The surface this binder covers lies mostly on two helical stretches of a bacterial N-acetyltransferase. It offers a hydrophobic patch of isoleucine, valine, alanine and phenylalanine, alongside polar and charged side chains such as glutamine, asparagine and lysine.

Target sequence: MSFNVRLGEIKDMQAVFNLITELAVFEKEPDAVDISVADLVQDGFSEHPKFKVFVAEQEQIIIGIALFYERFSTWKGRTIHLEDLIVTKSKQKIGAGKALYAAVLKYAHAHDFNRVAWEVIDWNTNAIDFYKSTGATYLNDWSVIQMNKENLAKFIQEN

Starting design, a 93-residue minibinder: GYTIKELEEIVKNDLEEFLELLREAMEDLLESMEDATEEDEKIADELYEELEKYLRGELNVDVAVAVYVAAKTIVKTAQQLKEFVEASMKNAQ

At the outset, the binder's helix 1 rests on the target's Ala38 and Asp39. Helix 4 covers target residues Ile10, Val37, Ala38, Val41, Gln42, Phe45 and Ser46, while helix 5 runs along the target from Ile10 to Asn18. Each trial makes one or more swaps in the baseline, the best design so far. All structures and binding outcomes here are computed, not measured.

Q: Real talk, is E8Q+V69F+A70W bad news for binding?

A: Yes, predicted binding suffers badly. In the baseline, Val69 of helix 4 sits against the target's Gln42, Ala70 grazes target Ile10 and Val41, and Glu8 of helix 1 brushes target Ser36. The variant has no reliable placement on the target. Two adjacent aromatic rings may crowd the interface, though this trial cannot separate the three swaps. The starting design stays.

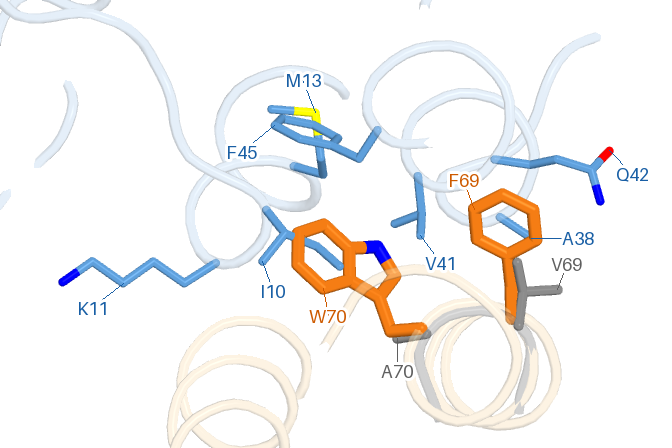
V69F+A70W laid onto the earlier design's pose near target Ile10, Val41 and Gln42, with old side chains gray, new ones orange and target residues blue. Each close-up shows one of several predicted models, with close polar atoms joined by dashes; the text counts only contacts that most of the models share.

Q: What happens to affinity for the target when I4V+V63G+A87Y is introduced?

A: Predicted affinity falls sharply. Before the swaps, Ile4 of helix 1 meets target Ala38 and Asp39, Val63 of helix 4 skims target Gln14, and Ala87 of helix 5 lies against target Lys11. Afterward, no convincing complex emerges. Two side chains shrink and one grows considerably, and any of them could be responsible. None is kept.

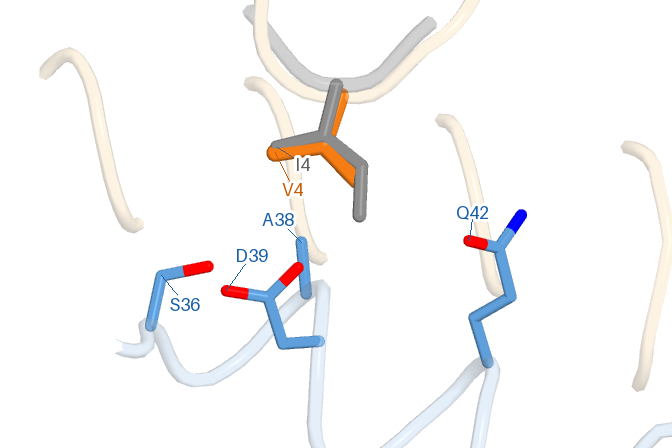
I4V beside target Ser36, Ala38, Asp39 and Gln42.

Q: Is the A92Y variant likely to gain or lose affinity?

A: Likely to gain it, according to the prediction. Ala92, in the binder's closing loop, hardly reaches the target's Gln14. Tyr92 settles against it, and the binder's neighbouring Gln93 picks up contact with target Asn18. The broad ring probably gives glutamine a surface that a methyl group cannot, which may steady the tail. A92Y joins the baseline.

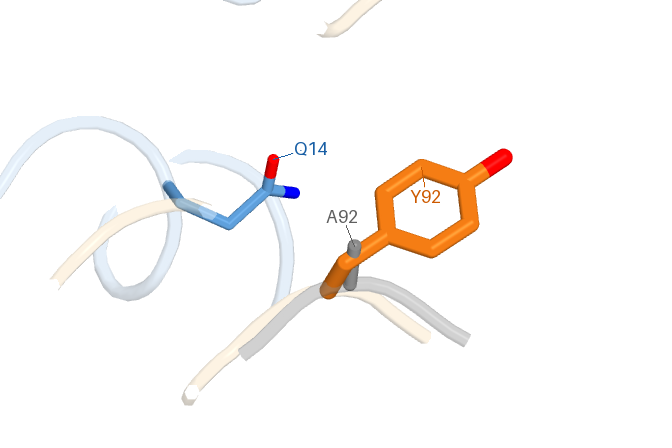
A92Y beside target Gln14.

Q: After E8V+I74Y+Q93Y, how well does this binder bind?

A: Less well than before, the prediction says. Ile74 of helix 4 contacts target Ile10, Phe45 and Ser46; tyrosine keeps the last two but trades Ile10 for Val41 and Gln42. The binder's Val75 now meets target Ile10, while its Val69 loses target Gln42. Binder position 8 gives up its faint touch on target Ser36, and position 93 only skims target Asn18. The losses may outweigh the gains, but no single swap can be blamed. All are dropped.

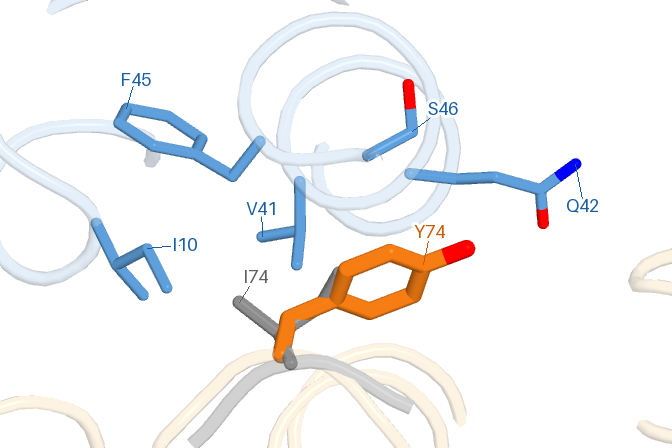
I74Y among target Ile10, Val41, Gln42, Phe45 and Ser46.

Q: Is F84L bad news for binding?

A: Yes, modelled binding takes a heavy hit. Phe84, on the binder's helix 5, spans target Ile10 and Val41, one from each helical stretch. With leucine, the binder finds no dependable position. Leucine is still hydrophobic, so the ring's reach and flat shape seem to matter. Phe84 stays.

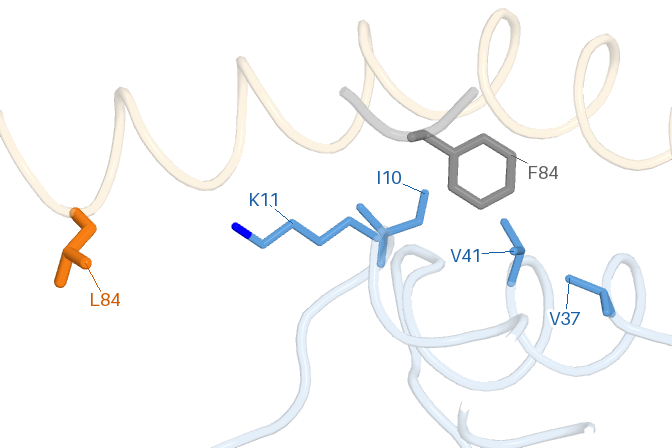
F84L laid onto the earlier design's pose, with target Ile10, Lys11, Val37 and Val41.

Q: What happens to affinity when A70Y goes into the binder?

A: Computed affinity drops steeply. The methyl group of the binder's Ala70 lightly touches target Ile10 and Val41, and tyrosine leaves the docking uncertain. A light contact need not mean spare room: a ring here may push helix 4 off the target. The swap is discarded.

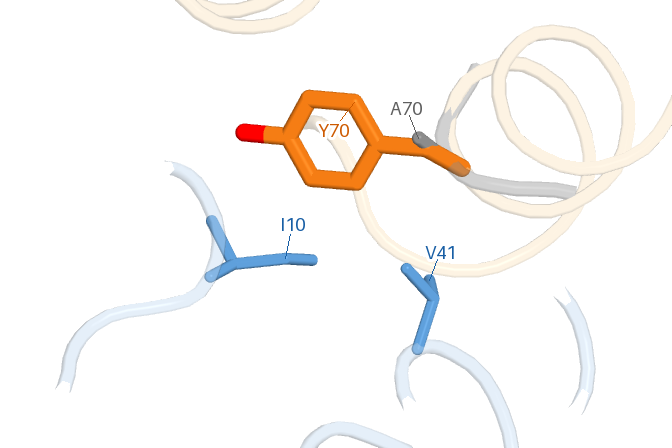
A70Y next to target Ile10 and Val41.

Q: Should we expect V69Y to gain or lose affinity?

A: Expect a large loss. The binder's Val69 leans on target Gln42, whereas the tyrosine variant has no trustworthy bound arrangement. Tyrosine could in principle hydrogen-bond to glutamine, but its bulk probably does not fit, a reading consistent with the earlier trial containing V69F. Valine remains.

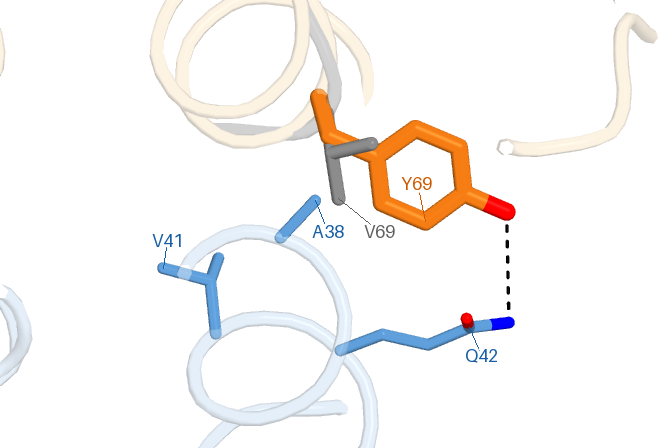
V69Y near target Ala38, Val41 and Gln42.

Q: With F84V in place, how well does the binder bind?

A: Far less well, by prediction. The bridge from binder Phe84 to target Ile10 and Val41 gives way to an unresolved interface. Valine is shorter even than leucine, which strengthens the inference that smaller aliphatic groups cannot cover this patch. The baseline is unchanged.

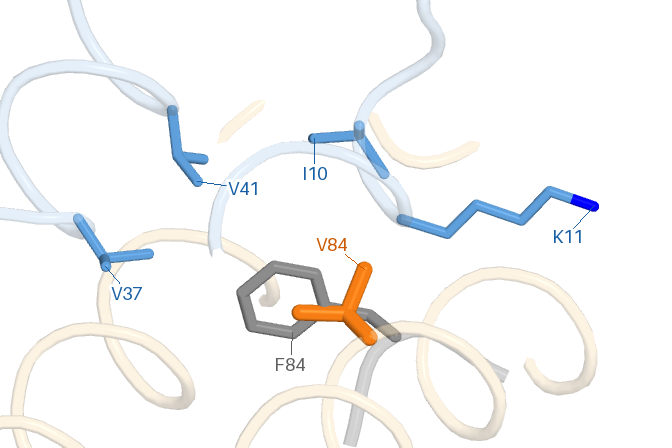
F84V with target Ile10, Lys11, Val37 and Val41.

Q: Real talk, does I4T spell trouble for binding?

A: Yes, predicted binding suffers greatly. In the current baseline, Ile4 nestles against target Ala38, Asp39 and Gln42; with threonine, no clear binding mode appears. Although two of those partners are polar, their carbon atoms still offer packing surface, which a shorter, hydroxyl-bearing side chain probably covers poorly. Ile4 is retained.

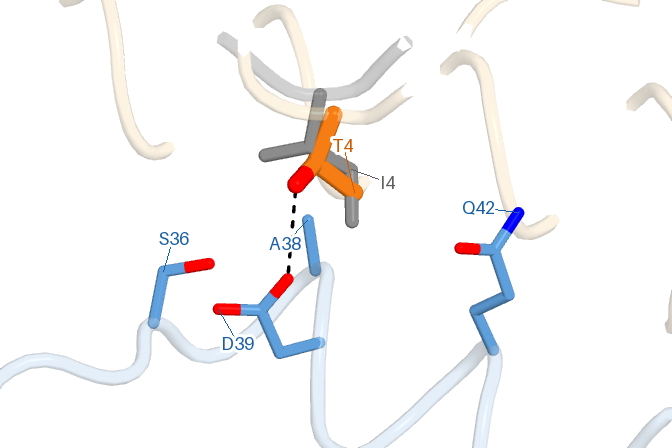
I4T beside target Ser36, Ala38, Asp39 and Gln42.

Q: What does introducing I74L do to affinity?

A: Modelled affinity falls a long way. The binder's Ile74 touches target Ile10, Phae45 and Ser46, yet its isomer leucine yields no reliable complex. Size and hydrophobicity hardly change, so shape is the likely issue: branching farther from the backbone may put atoms where they obstruct docking. The swap is set aside.

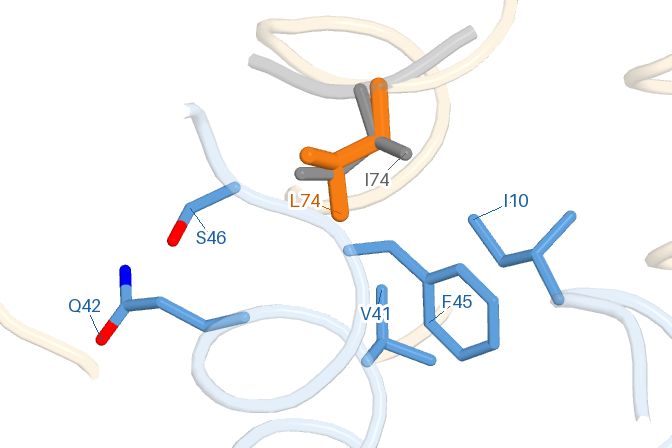
I74L among target Ile10, Val41, Gln42, Phae45 and Ser46.

Q: Is A70L more likely to raise affinity or lower it?

A: It is predicted to lower it severely. Alanine's glancing contact with target Ile10 and Val41 is replaced by a binder that cannot be placed with confidence. Leucine suits those partners chemically, but it fares like tyrosine and the combination containing tryptophan, suggesting that space is the limit. The binder keeps Ala70.

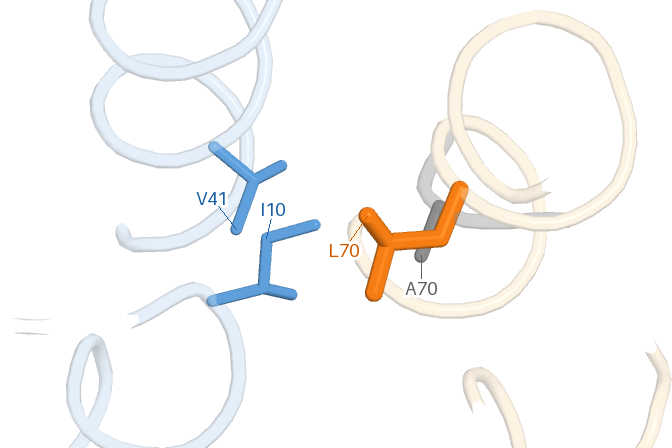
A70L next to target Ile10 and Val41.

Q: After E8R+F84Y+K90G, how well does the binder hold on?

A: Much less well than before, in the prediction. The baseline has Phe84 against target Ile10 and Val41, with Glu8 and Lys90 just reaching target Ser36 and Gln60, respectively. The variant has no settled position. A hydroxyl on the hydrophobic patch could be costly, as could glycine in helix 5 or the charge reversal in helix 1, but their effects are entangled. None carries forward.

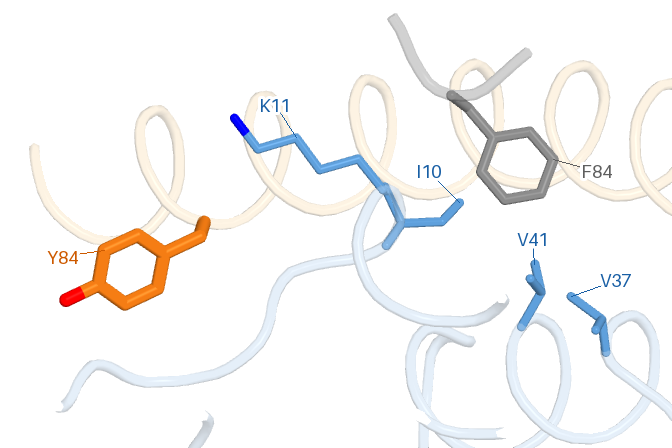
F84Y laid onto the earlier design's pose, with target Ile10, Lys11, Val37 and Val41.

Q: Is S88T bad news for binding?

A: No, good news: predicted binding rises. At this helix 5 position, serine and threonine both only brush the target's Gln14, while elsewhere the binder's Ile74 gains contact with target Val41. Threonine keeps the hydroxyl and adds a methyl group, which may subtly adjust how the binder sits, though the local contacts do not explain the gain. S88T joins A92Y in the baseline.

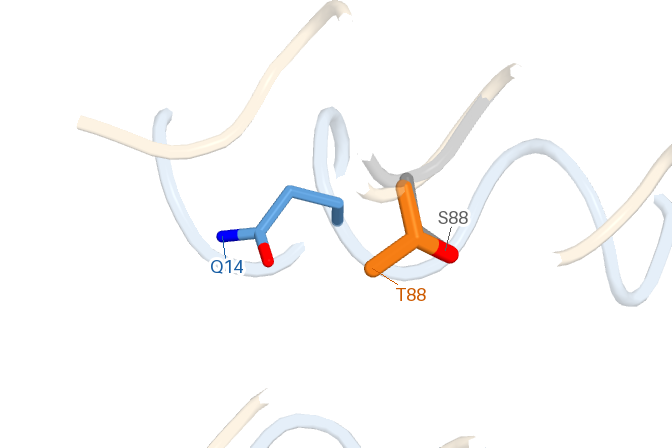
S88T beside target Gln14.

Q: What happens to affinity when N91S is introduced?

A: Predicted affinity falls. Asn91, at the end of the binder's helix 5, rests on target Gln14 and makes a backbone hydrogen bond to target Asn18. Serine preserves both and adds contact with target Ala15, so the contacts alone do not account for the decline. Asn91 stays.

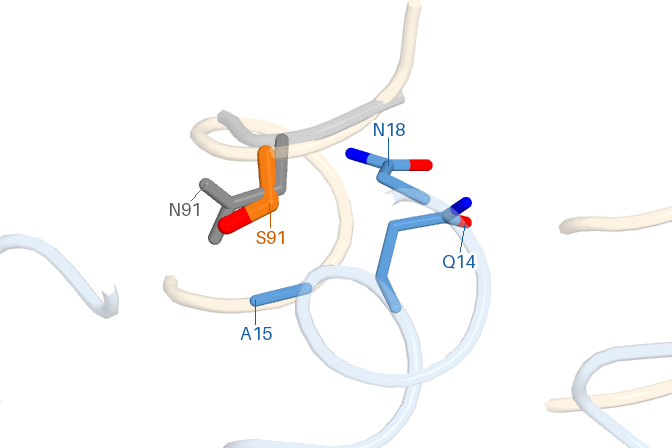
N91S near target Gln14, Ala15 and Asn18.

Q: Is the N91D variant likely to gain or lose affinity?

A: Likely neither; computed affinity holds about steady. Like serine, aspartate keeps the contact with target Gln14 and the backbone hydrogen bond to Asn18, and adds Ala15. A bond made through the backbone can survive a change of side chain. Aspartate may fare better than serine because it is closer to asparagine in size and shape. The baseline stands.

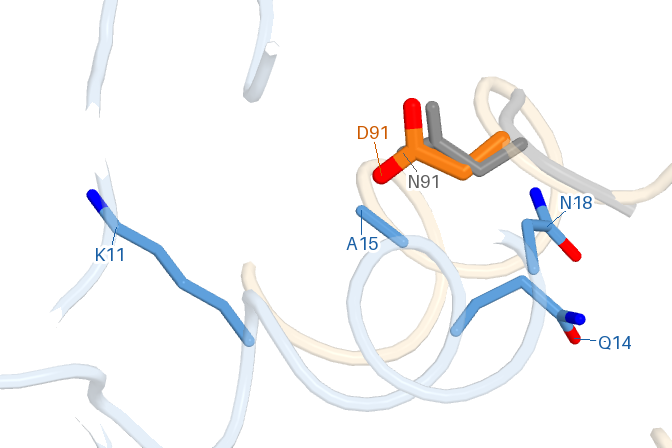
N91D near target Lys11, Gln14, Ala15 and Asn18.

Q: After A36P, how well does this binder bind?

A: About as well as before, by prediction. The binder's Ala36 lies in a loop with no lasting target contact, and proline makes none either. Proline restricts the backbone, but this loop appears to tolerate it. The swap is not adopted.

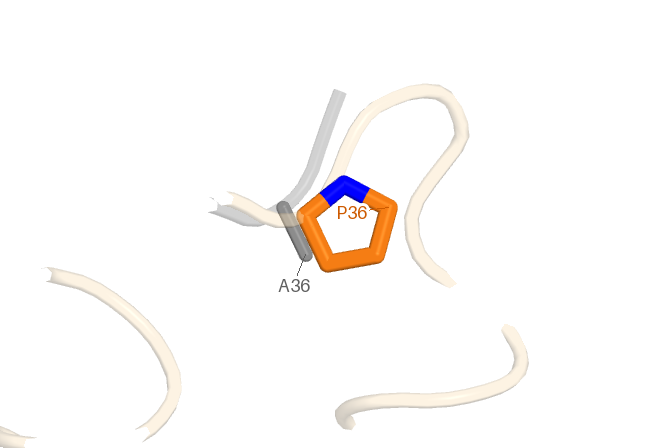
A36P, with no target residue close enough to be drawn.

Q: Real talk, does T73D hurt binding?

A: No, modelled binding improves. Neither threonine nor aspartate at this helix 4 position touches the target consistently, so direct contacts offer no explanation. The added negative charge might influence the binder's own structure or its longer-range electrostatics, but that is conjecture. T73D enters the baseline.

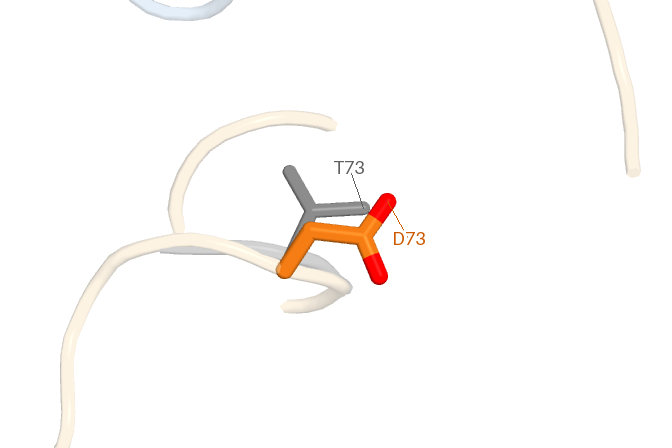
T73D, with no target residue near enough to appear.

Q: What happens to affinity when I74G+V75A+A87S goes in?

A: Predicted affinity rises. The binder's Ile74 presses on target Ile10, Val41, Phe45 and Ser46, whereas glycine merely grazes the first three. In the adjoining loop, position 75 skims target Ile10 both before and after. Ser87 keeps alanine's contact with target Lys11 and adds a hydrogen bond to that residue's backbone.

Elsewhere, the binder's Val69 gains target Ala38 and Val41, its Gln80 gains target Ile10, and its Ile4 loses target Gln42. Removing bulk may let the helices settle differently while serine supplies a polar anchor, but no swap can be credited alone. All three are kept.

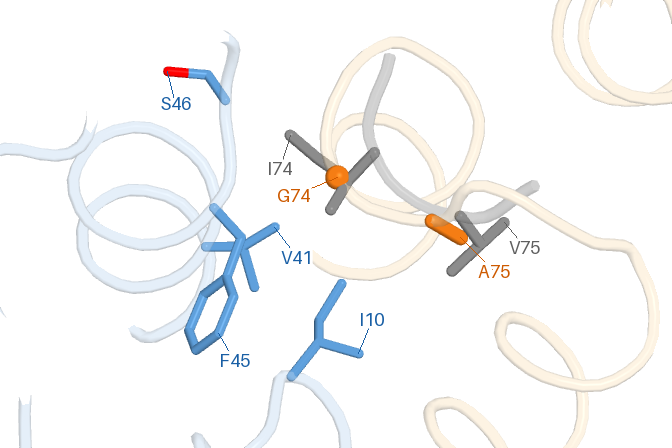
I74G+V75A with target Ile10, Val41, Phe45 and Ser46.

The best design overall carries T73D+I74G+V75A+A87S+S88T+A92Y. It is predicted to bind far better than the starting design, and its interface is modelled with confidence.

Final sequence: GYTIKELEEIVKNDLEEFLELLREAMEDLLESMEDATEEDEKIADELYEELEKYLRGELNVDVAVAVYVAAKDGAKTAQQLKEFVESTMKNYQ

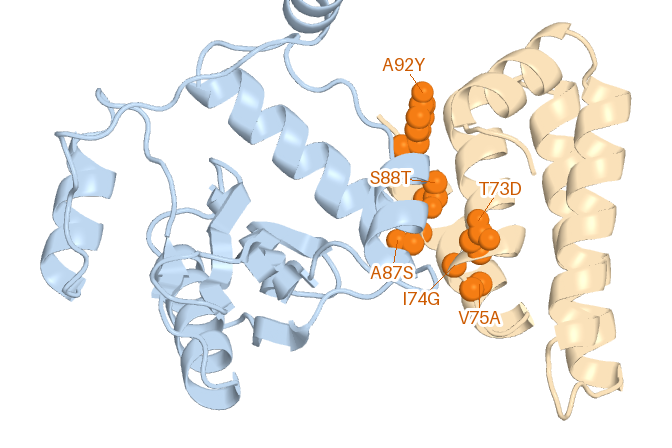
The whole final complex, with the target pale blue, the binder pale orange and side chains that differ from the start as orange spheres.

So what does this target want from a binder? The predictions favor closely fitted hydrophobic side chains on its nonpolar patch. The binder's Phe84 covers target Ile10, Lys11, Val37 and Val41, and its Ile4 lies on target Ala38 and Asp39. On helix 4, compact Ala66 meets target Val37 and Ala38, while Val69 meets target Ala38, Val41 and Gln42.

Along the target's other helical stretch, the predictions favor polar side chains that also pack, plus an aromatic ring in the tail. The binder's Gln80 meets target Ile10, and its Glu83 and Ser87 meet target Lys11, with serine hydrogen-bonding to the backbone. Binder Thr88, Asn91 and Tyr92 gather around target Gln14, while Asn91 and Gln93 engage target Asn18. Aspartate serves about as well as asparagine at binder position 91 and is preferred to threonine at 73, for reasons the contacts leave open.

The predictions argue against bulky side chains at binder positions 69 and 70, smaller aliphatic ones at 84, threonine at 4 and serine at 91. They also disfavor leucine at 74, where glycine does well in company with Ala75 and Ser87. On this surface, hydrophobic bulk appears useful only where its shape fits.